# Designing a nanobody against the ribonuclease P protein of Clostridia

The site on the ribonuclease P protein component from Clostridia poses a problem of mixed chemistry. Charged and amide side chains sit among leucines and isoleucines, on a surface made of helices and loops. A binder has to cover the nonpolar patches while replacing the hydrogen bonds that the polar groups would otherwise make with water.

The binder here is a 119-residue nanobody (VHH). Every structure and every effect on binding described below comes from computation, and none from experiment.

Target sequence: MKINVKKYRIRKNTEFRTVYRRGKSFSNLLLVLYIYKNGKELNRCGISVSKKVGNSVIRGRVKRLISESYRLNNEILKTGYDLVFIARNPSNSKNYKEIESALTKLLKKAGLINNEKNTYTGYKML

Starting nanobody: QVQLVESGGGLVQAGGSLRLSCTASGRTSSIKPVAWFRQAPGKEREFLATVGMLYGTTYYMDSVKGRFTISRDKGKNTVYLQMDSLKPEDTAVYYCTAQLIGEPGISYWGQGTQVTVSS

Residues are numbered sequentially along each chain, with no antibody numbering scheme. In the starting model, the nanobody's CDR1 and CDR2 meet the target between Arg71 and Thr79, while CDR3 and parts of the framework lie against the target's C-terminal region. Each design applies script-chosen edits to the parent, the best nanobody so far, and is compared with it.

## 1. Lys32→Arg + Ser107→Thr

This pair of edits is predicted to be very harmful. In the parent, Lys32 of CDR1 lies against the target's Glu75 and Thr79 and hydrogen-bonds to the backbone of its Leu77. Ser107 of CDR3 only grazes the target around Asn115 to Tyr120. Both edits look conservative, keeping a charge and a hydroxyl respectively, yet the variant has no reliable modelled placement on the target. The design cannot tell us which edit is responsible, and both are dropped.

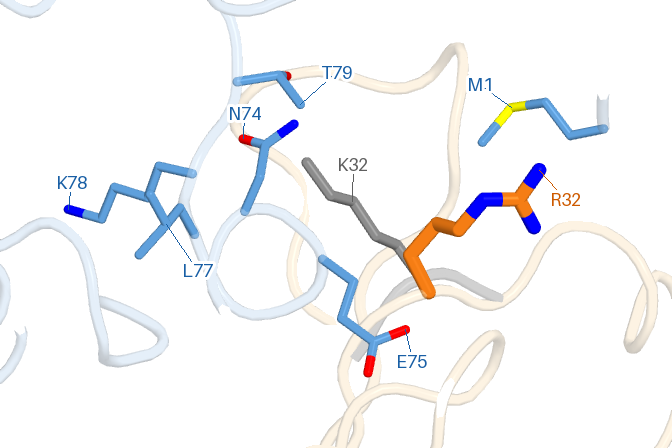
Lys32→Arg laid onto the parent's pose near target Asn74, Glu75, Leu77 and Thr79, with the old side chain in gray, the new one in orange and the target's residues in blue. Throughout, dashed lines are the polar contacts of just the one model drawn; only those that persist from model to model count as bonds in the text.

## 2. Pro33→Ile + Leu54→Phe

Together, these edits are predicted to be very harmful to binding. Pro33 of CDR1 sits at the edge of contact with the target's Glu75 and Ile76, and Leu54 of CDR2 hydrogen-bonds to that same glutamate through its backbone. With larger nonpolar side chains at both positions, no trustworthy complex emerges. The extra bulk may disturb the loops around the glutamate, though the two effects cannot be separated. The parent stays.

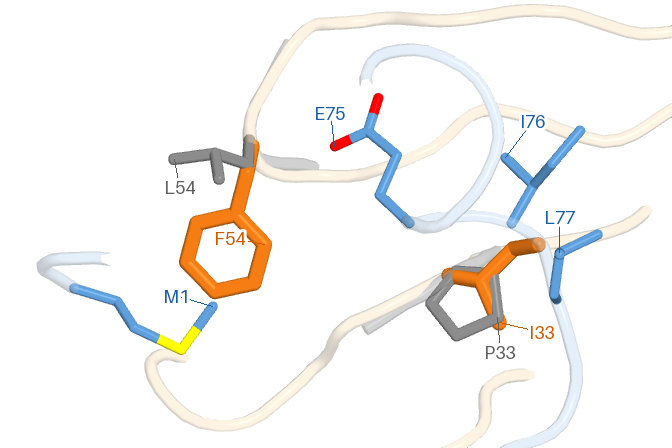
Pro33→Ile and Leu54→Phe overlaid on the parent's pose, beside target Glu75, Ile76 and Leu77.

## 3. Tyr55→Lys + Ile106→Gln

The prediction for this design is also very harmful. Tyr55 of CDR2 hydrogen-bonds to the target's Arg71, rests against its Leu72 and Glu75, and bonds to Glu75 through the backbone. Ile106 of CDR3 leans on the target's Tyr120. The variant finds no dependable binding position and is discarded. Plausibly, lysine brings an unwelcome positive charge near the arginine, while glutamine gives up a nonpolar contact.

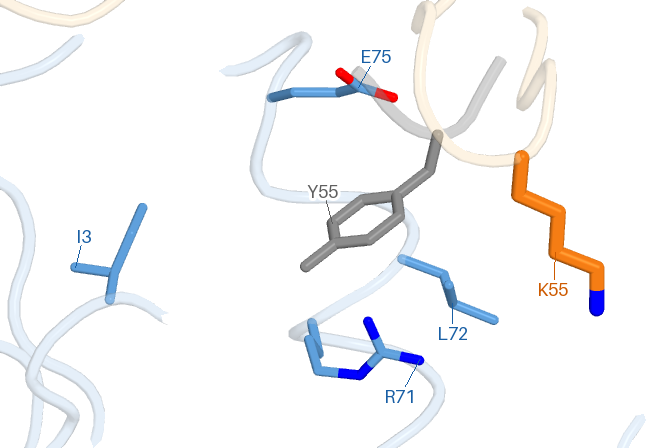
Tyr55→Lys with target Arg71, Leu72 and Glu75.

## 4. Lys32→Arg

Made alone, this edit is predicted to be very harmful, so the first design's outcome does not require Thr107. The docking becomes too uncertain to show what replaces the lysine's contacts with target Glu75, Leu77 and Thr79. Arginine has the same charge but a broader, flat tip with different hydrogen-bond geometry, which this parent's arrangement may not accommodate. Lys32 is retained.

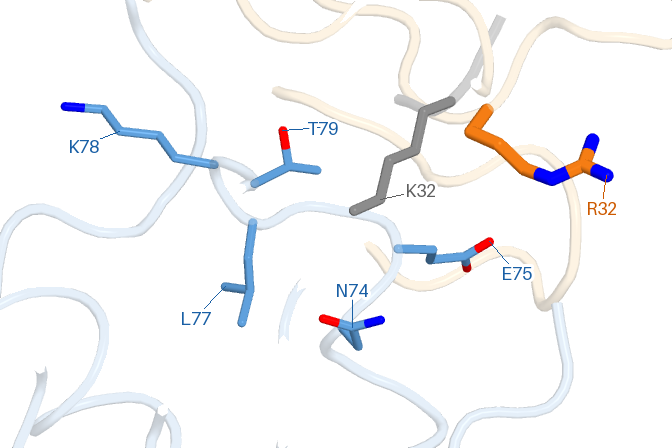
Lys32→Arg beside target Asn74, Glu75, Leu77, Lys78 and Thr79.

## 5. Tyr55→Trp

Tryptophan at this CDR2 position is predicted to be very harmful, leaving no credible model of the complex. It is aromatic, like tyrosine, but it is wider and lacks the hydroxyl that can accept a hydrogen bond from the target's Arg71. The larger ring may also fit poorly against the target's Leu72 and Glu75. Aromatic character alone seems insufficient here, and the tyrosine stays.

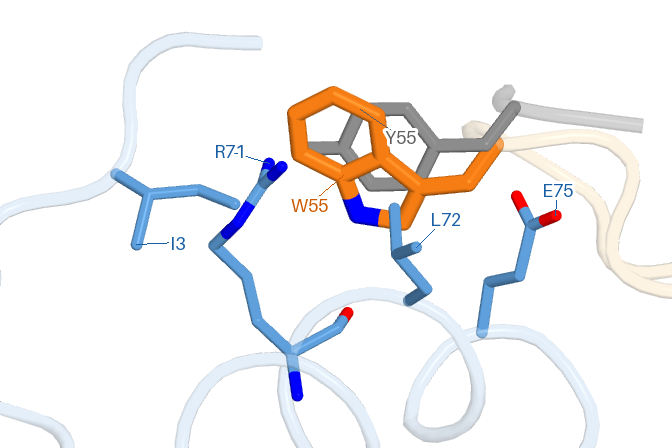
Tyr55→Trp superimposed on the parent's pose, with target Arg71, Leu72 and Glu75.

## 6. Tyr59→Phe

Removing this hydroxyl is predicted to be harmless, with essentially no change from the parent. Phe59 in CDR2 lies against the target's Thr104, Lys108 and Ile113, just as the tyrosine does. Elsewhere, framework Phe37 trades its contact with target Asn115 for one with Glu116. Tyr59 makes no hydrogen bond to the target, so its ring probably does the work. With nothing gained, the edit is not carried forward.

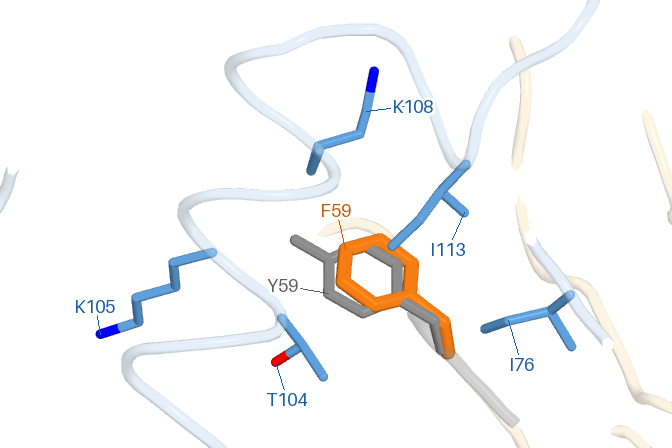
Tyr59→Phe among target Ile76, Thr104, Lys108 and Ile113.

## 7. Val51→Met + Gly56→Asn

These two CDR2 edits are predicted to be very harmful in combination. Val51 only brushes the target's Ile76, whereas the backbone of Gly56 hydrogen-bonds to the target's Glu75. The variant cannot be placed with confidence and is set aside. Glycine permits backbone angles that most residues find costly, so replacing it could distort the loop, but the longer methionine could equally be the cause.

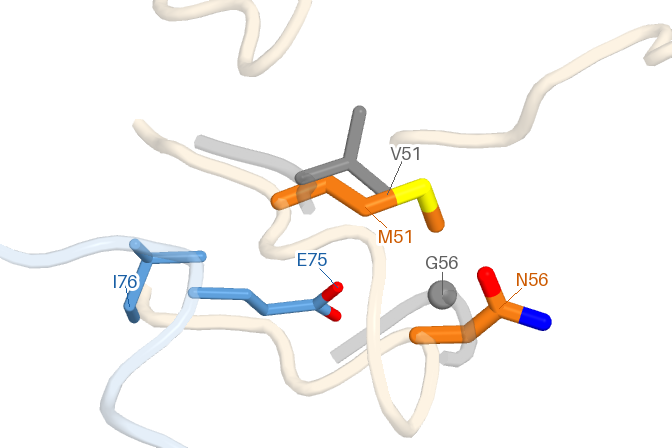
Val51→Met and Gly56→Asn laid onto the parent's pose, next to target Glu75 and Ile76.

## 8. Pro33→Asn

This single CDR1 edit is predicted to be very helpful. Where proline scarcely reaches the target's Glu75 and Ile76, Asn33 hydrogen-bonds to the backbone of Glu75 and fits against Ile76. Proline has no hydrogen-bond donor, so a small amide plausibly satisfies a target backbone group that the ring cannot.

The nanobody also shifts on the target. Its Lys32 now hydrogen-bonds to target Thr79 instead of simply resting on it, framework Phe47 gains a contact with target Ile113, and Pro104 of CDR3 reaches Thr79. Some of the benefit may come from this reseating. The design becomes the parent, and Asn33 is carried forward.

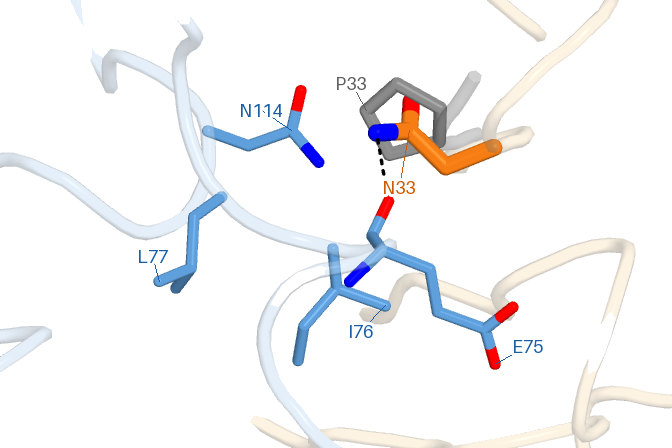
Pro33→Asn with target Glu75, Ile76, Leu77 and Asn114.

## 9. Gly52→Ala

Adding one methyl group at this CDR2 position is predicted to be very harmful. Gly52 makes only marginal contact with the target's Glu75 and Ile76, yet the alanine variant has no convincing bound arrangement. The contacts alone do not explain so large an effect. There may be no room for a side chain, or the loop may need glycine's conformational freedom. Gly52 stays.

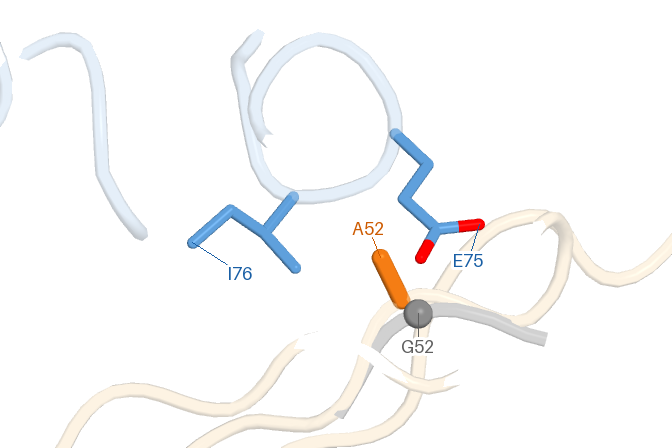
Gly52→Ala overlaid on the parent's pose, near target Glu75 and Ile76.

## 10. Tyr55→Trp + Thr57→Asp

This combination is predicted to be very harmful, and its placement on the target is unreliable. In the parent, Thr57 of CDR2 nestles against the target's Leu72, Asn73, Glu75 and Ile76. It hydrogen-bonds to the backbone of Leu72, and to Glu75 through both side chain and backbone. Aspartate would put a negative charge beside that glutamate, which is probably unfavorable. However, Trp55 alone is already very harmful in the starting nanobody's predictions, so the aspartate's share is unknown. Neither edit is kept.

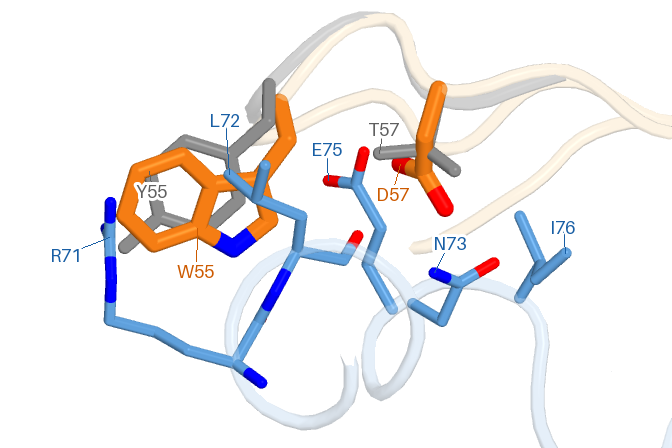
Tyr55→Trp and Thr57→Asp laid onto the parent's pose, along target Arg71, Leu72, Asn73, Glu75 and Ile76.

## 11. Gly52→Leu + Leu54→Ile

Binding is predicted to suffer greatly from this harmful pair, which yields no dependable complex. Since even alanine is poorly tolerated at the nanobody's position 52, leucine could well account for the result. Isoleucine at 54 adds branching next to a backbone that bonds to the target's Glu75, but its own effect is hidden. The parent is unchanged.

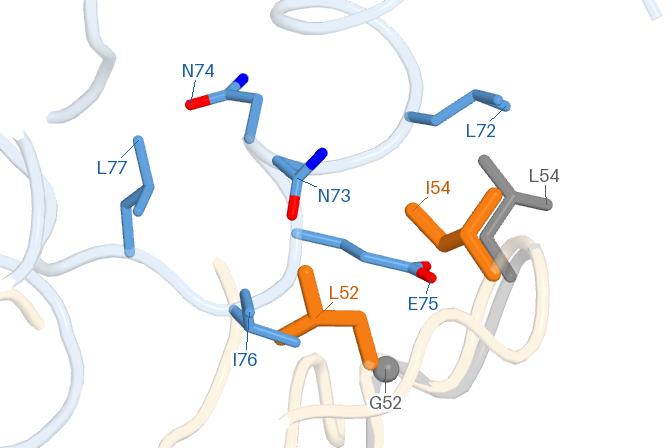
Gly52→Leu and Leu54→Ile superimposed on the parent's pose, facing the target from Leu72 to Leu77.

## 12. Tyr59→Gln + Ser107→Tyr

The two edits are predicted to be very harmful, and the nanobody no longer docks convincingly. Gln59 removes the CDR2 ring that covers the target's Thr104, Lys108 and Ile113. Tyr107 puts a large ring in CDR3 where serine just skims the target's Thr119 and Tyr120. A need for a ring at 59 would agree with the harmless phenylalanine, but crowding at 107 is also possible. Both are dropped.

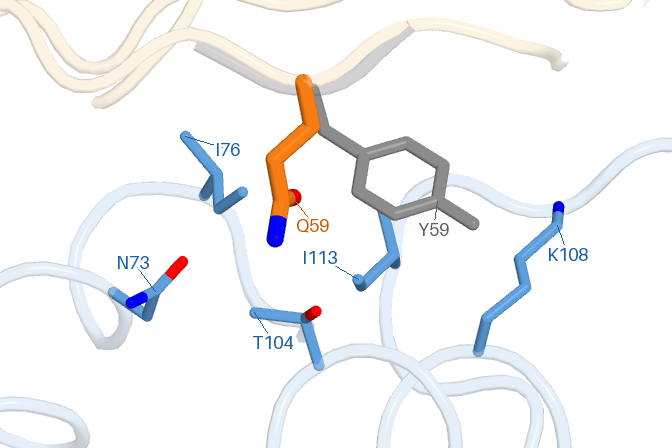
Tyr59→Gln laid onto the parent's pose, with target Ile76, Thr104, Lys108 and Ile113.

## 13. Gly52→Ser + Gly56→Leu

Replacing both of these CDR2 glycines is predicted to be very harmful. No reliable model remains to show whether the backbone at 56 still bonds to the target's Glu75. Small nonpolar, large nonpolar and small polar residues at 52 have now all appeared in much poorer designs, which suggests that having any side chain is the difficulty. Only alanine is tested alone, though, and Leu56 may contribute here. Both glycines stay.

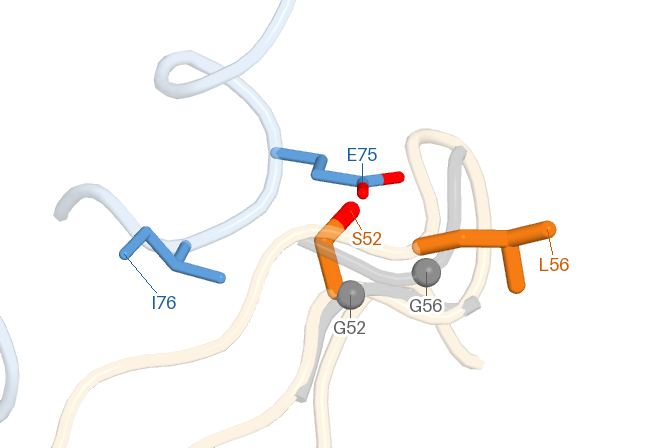
Gly52→Ser and Gly56→Leu overlaid on the parent's pose, beside target Glu75 and Ile76.

## 14. Tyr55→Phe + Gly56→Asn

Changing these CDR2 neighbors is predicted to be very harmful, with no trustworthy docking. Phenylalanine keeps the ring but lacks the hydroxyl for bonding to the target's Arg71. Asparagine may strain the stretch of backbone that holds the target's Glu75. Asn56 also appears in design 7, but never alone, so this result does not establish that the hydroxyl is essential. The parent stands.

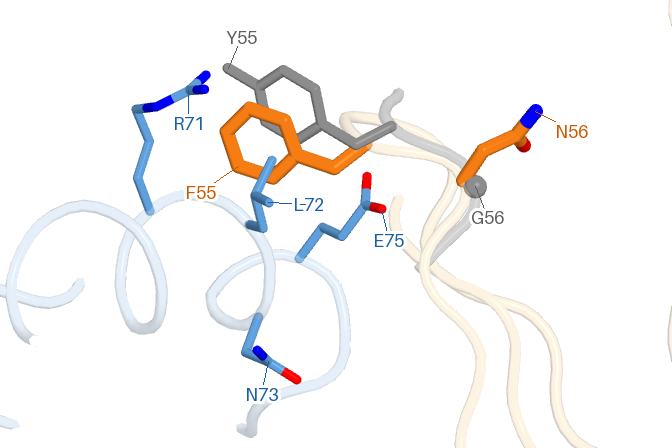
Tyr55→Phe and Gly56→Asn laid onto the parent's pose, with target Arg71, Leu72, Asn73 and Glu75.

## 15. Thr57→Pro

Proline at this CDR2 position is predicted to be harmful, though less severely than the preceding edits. The nanobody still docks, in a shifted position, with Pro57 against the target's Asn73, Glu75 and Ile76. The threonine's hydrogen bonds to Glu75 and the Leu72 backbone are gone, as is its packing with Leu72. Proline has neither a hydroxyl nor a backbone NH, and shape alone apparently cannot make up for them. Thr57 is retained.

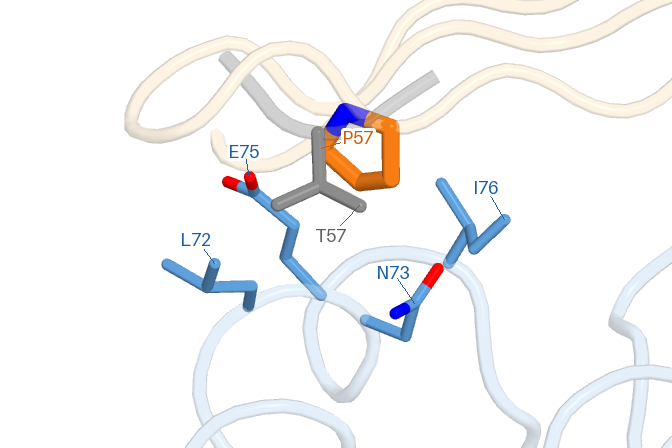
Thr57→Pro against target Leu72, Asn73, Glu75 and Ile76.

## 16. Tyr55→Gly

Removing this side chain altogether is predicted to be harmful. Gly55 keeps the backbone hydrogen bond to the target's Glu75 but loses the bond to Arg71 and the ring's contacts with Leu72 and Glu75. The nanobody shifts, bringing its Ala35 against target Tyr120 and its Phe37 against target Lys117 and Tyr120. Meanwhile, its Lys32 loses the hydrogen bonds to target Leu77 and Thr79, and its Asn33 comes off target Ile76.

The tyrosine therefore seems to help seat CDR1 as well as making its own contacts, and it is kept. That glycine still docks while tryptophan does not suggests that an ill-fitting side chain costs more here than an absent one.

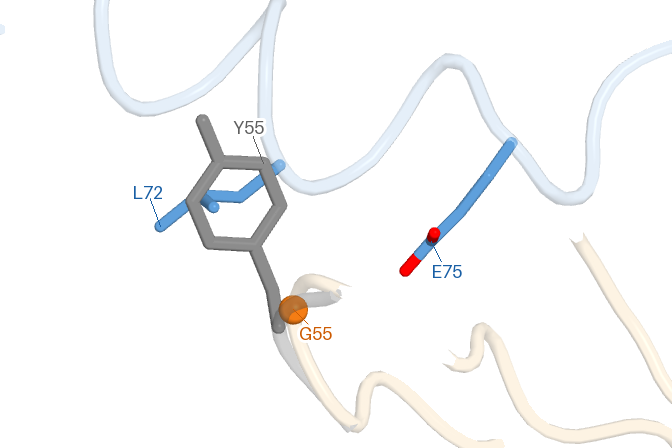
Tyr55→Gly with the parent laid onto the new pose, near target Leu72 and Glu75.

## 17. Lys32→Asn

This CDR1 edit is predicted to be very harmful and leaves the complex poorly defined. The parent's lysine runs along the target's Glu75 and hydrogen-bonds to its Thr79 and Leu77 backbone. Asparagine is shorter and neutral, so it probably cannot reach those partners, and it offers no charge to complement the glutamate. The edit is discarded.

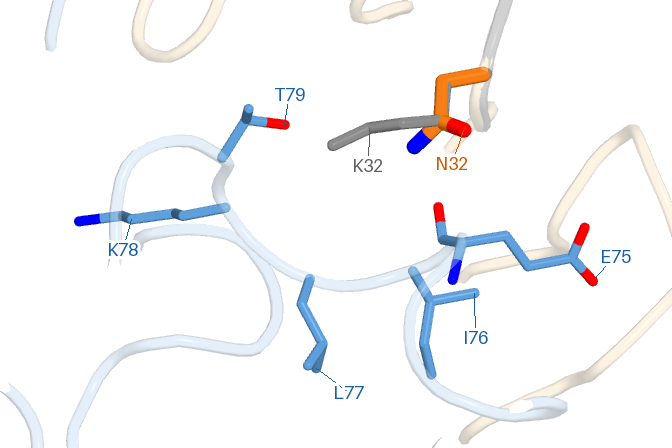
Lys32→Asn superimposed on the parent's pose, with target Glu75, Leu77 and Thr79.

## 18. Lys32→Arg + Pro104→Ser

This pair is predicted to be helpful, and it becomes the parent. Arg32 keeps the hydrogen bond to the target's Leu77 backbone and adds bonds to the backbone and side chain of its Asn74. It lies against target Glu75 and Thr79, although it no longer hydrogen-bonds to the latter. In CDR3, Ser104 keeps the proline's contacts with target Glu41 and Thr79 and now hydrogen-bonds to both, engaging Glu41 through its backbone as well.

Lys32→Arg alone is predicted to be very harmful in the starting nanobody, so its effect seems to depend on context. The reseating that comes with Asn33 may make room for it, or Ser104 may compensate by taking over the bond to target Thr79. Neither edit is tested alone on this parent, so the credit belongs to the pair.

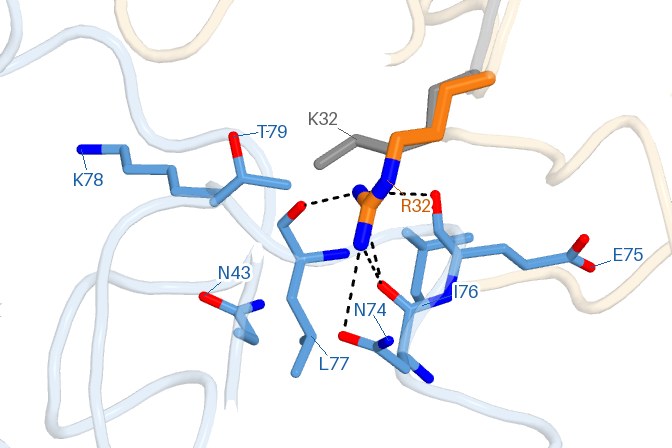
Lys32→Arg with target Asn74, Glu75, Leu77 and Thr79.

## The final nanobody

Design 18 is the best overall. It carries Lys32→Arg + Pro33→Asn + Pro104→Ser, has a confidently modelled interface, and is predicted to bind far better than the starting nanobody.

Final sequence: QVQLVESGGGLVQAGGSLRLSCTASGRTSSIRNVAWFRQAPGKEREFLATVGMLYGTTYYMDSVKGRFTISRDKGKNTVYLQMDSLKPEDTAVYYCTAQLIGESGISYWGQGTQVTVSS

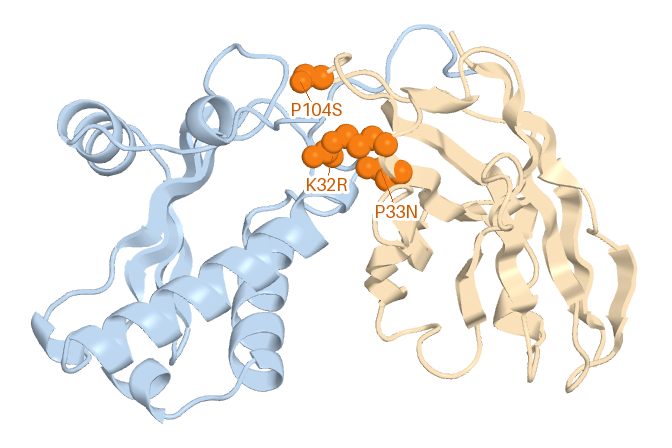
The whole final complex, with the target in pale blue, the nanobody in pale orange and the side chains that differ from the start as orange spheres.

## What this target wants from a binder

The predictions favor a binder built around the target's Glu75. CDR2 holds this residue with backbone hydrogen bonds from Leu54 through Thr57. The loop does best with tyrosine at 55, facing target Arg71 and Leu72, and with threonine's hydroxyl and backbone NH at 57. Glycine is favored at 52, and probably at 56, although that position is only changed alongside others.

Next to this core, the models favor hydrogen-bond donors in place of proline. Asn33 reaches the backbone of target Glu75, and Ser104, as part of a pair, engages target Glu41 and Thr79. Position 32 suits a long, positive side chain that reaches the target's Leu77 backbone: lysine in the starting context, or arginine in company with Asn33 and Ser104. At 59, either tyrosine or phenylalanine serves against target Lys108 and Ile113.

The predictions argue against adding bulk within CDR2, removing the donors at 57, shortening residue 32, or assuming that a chemically conservative edit is safe in every parent.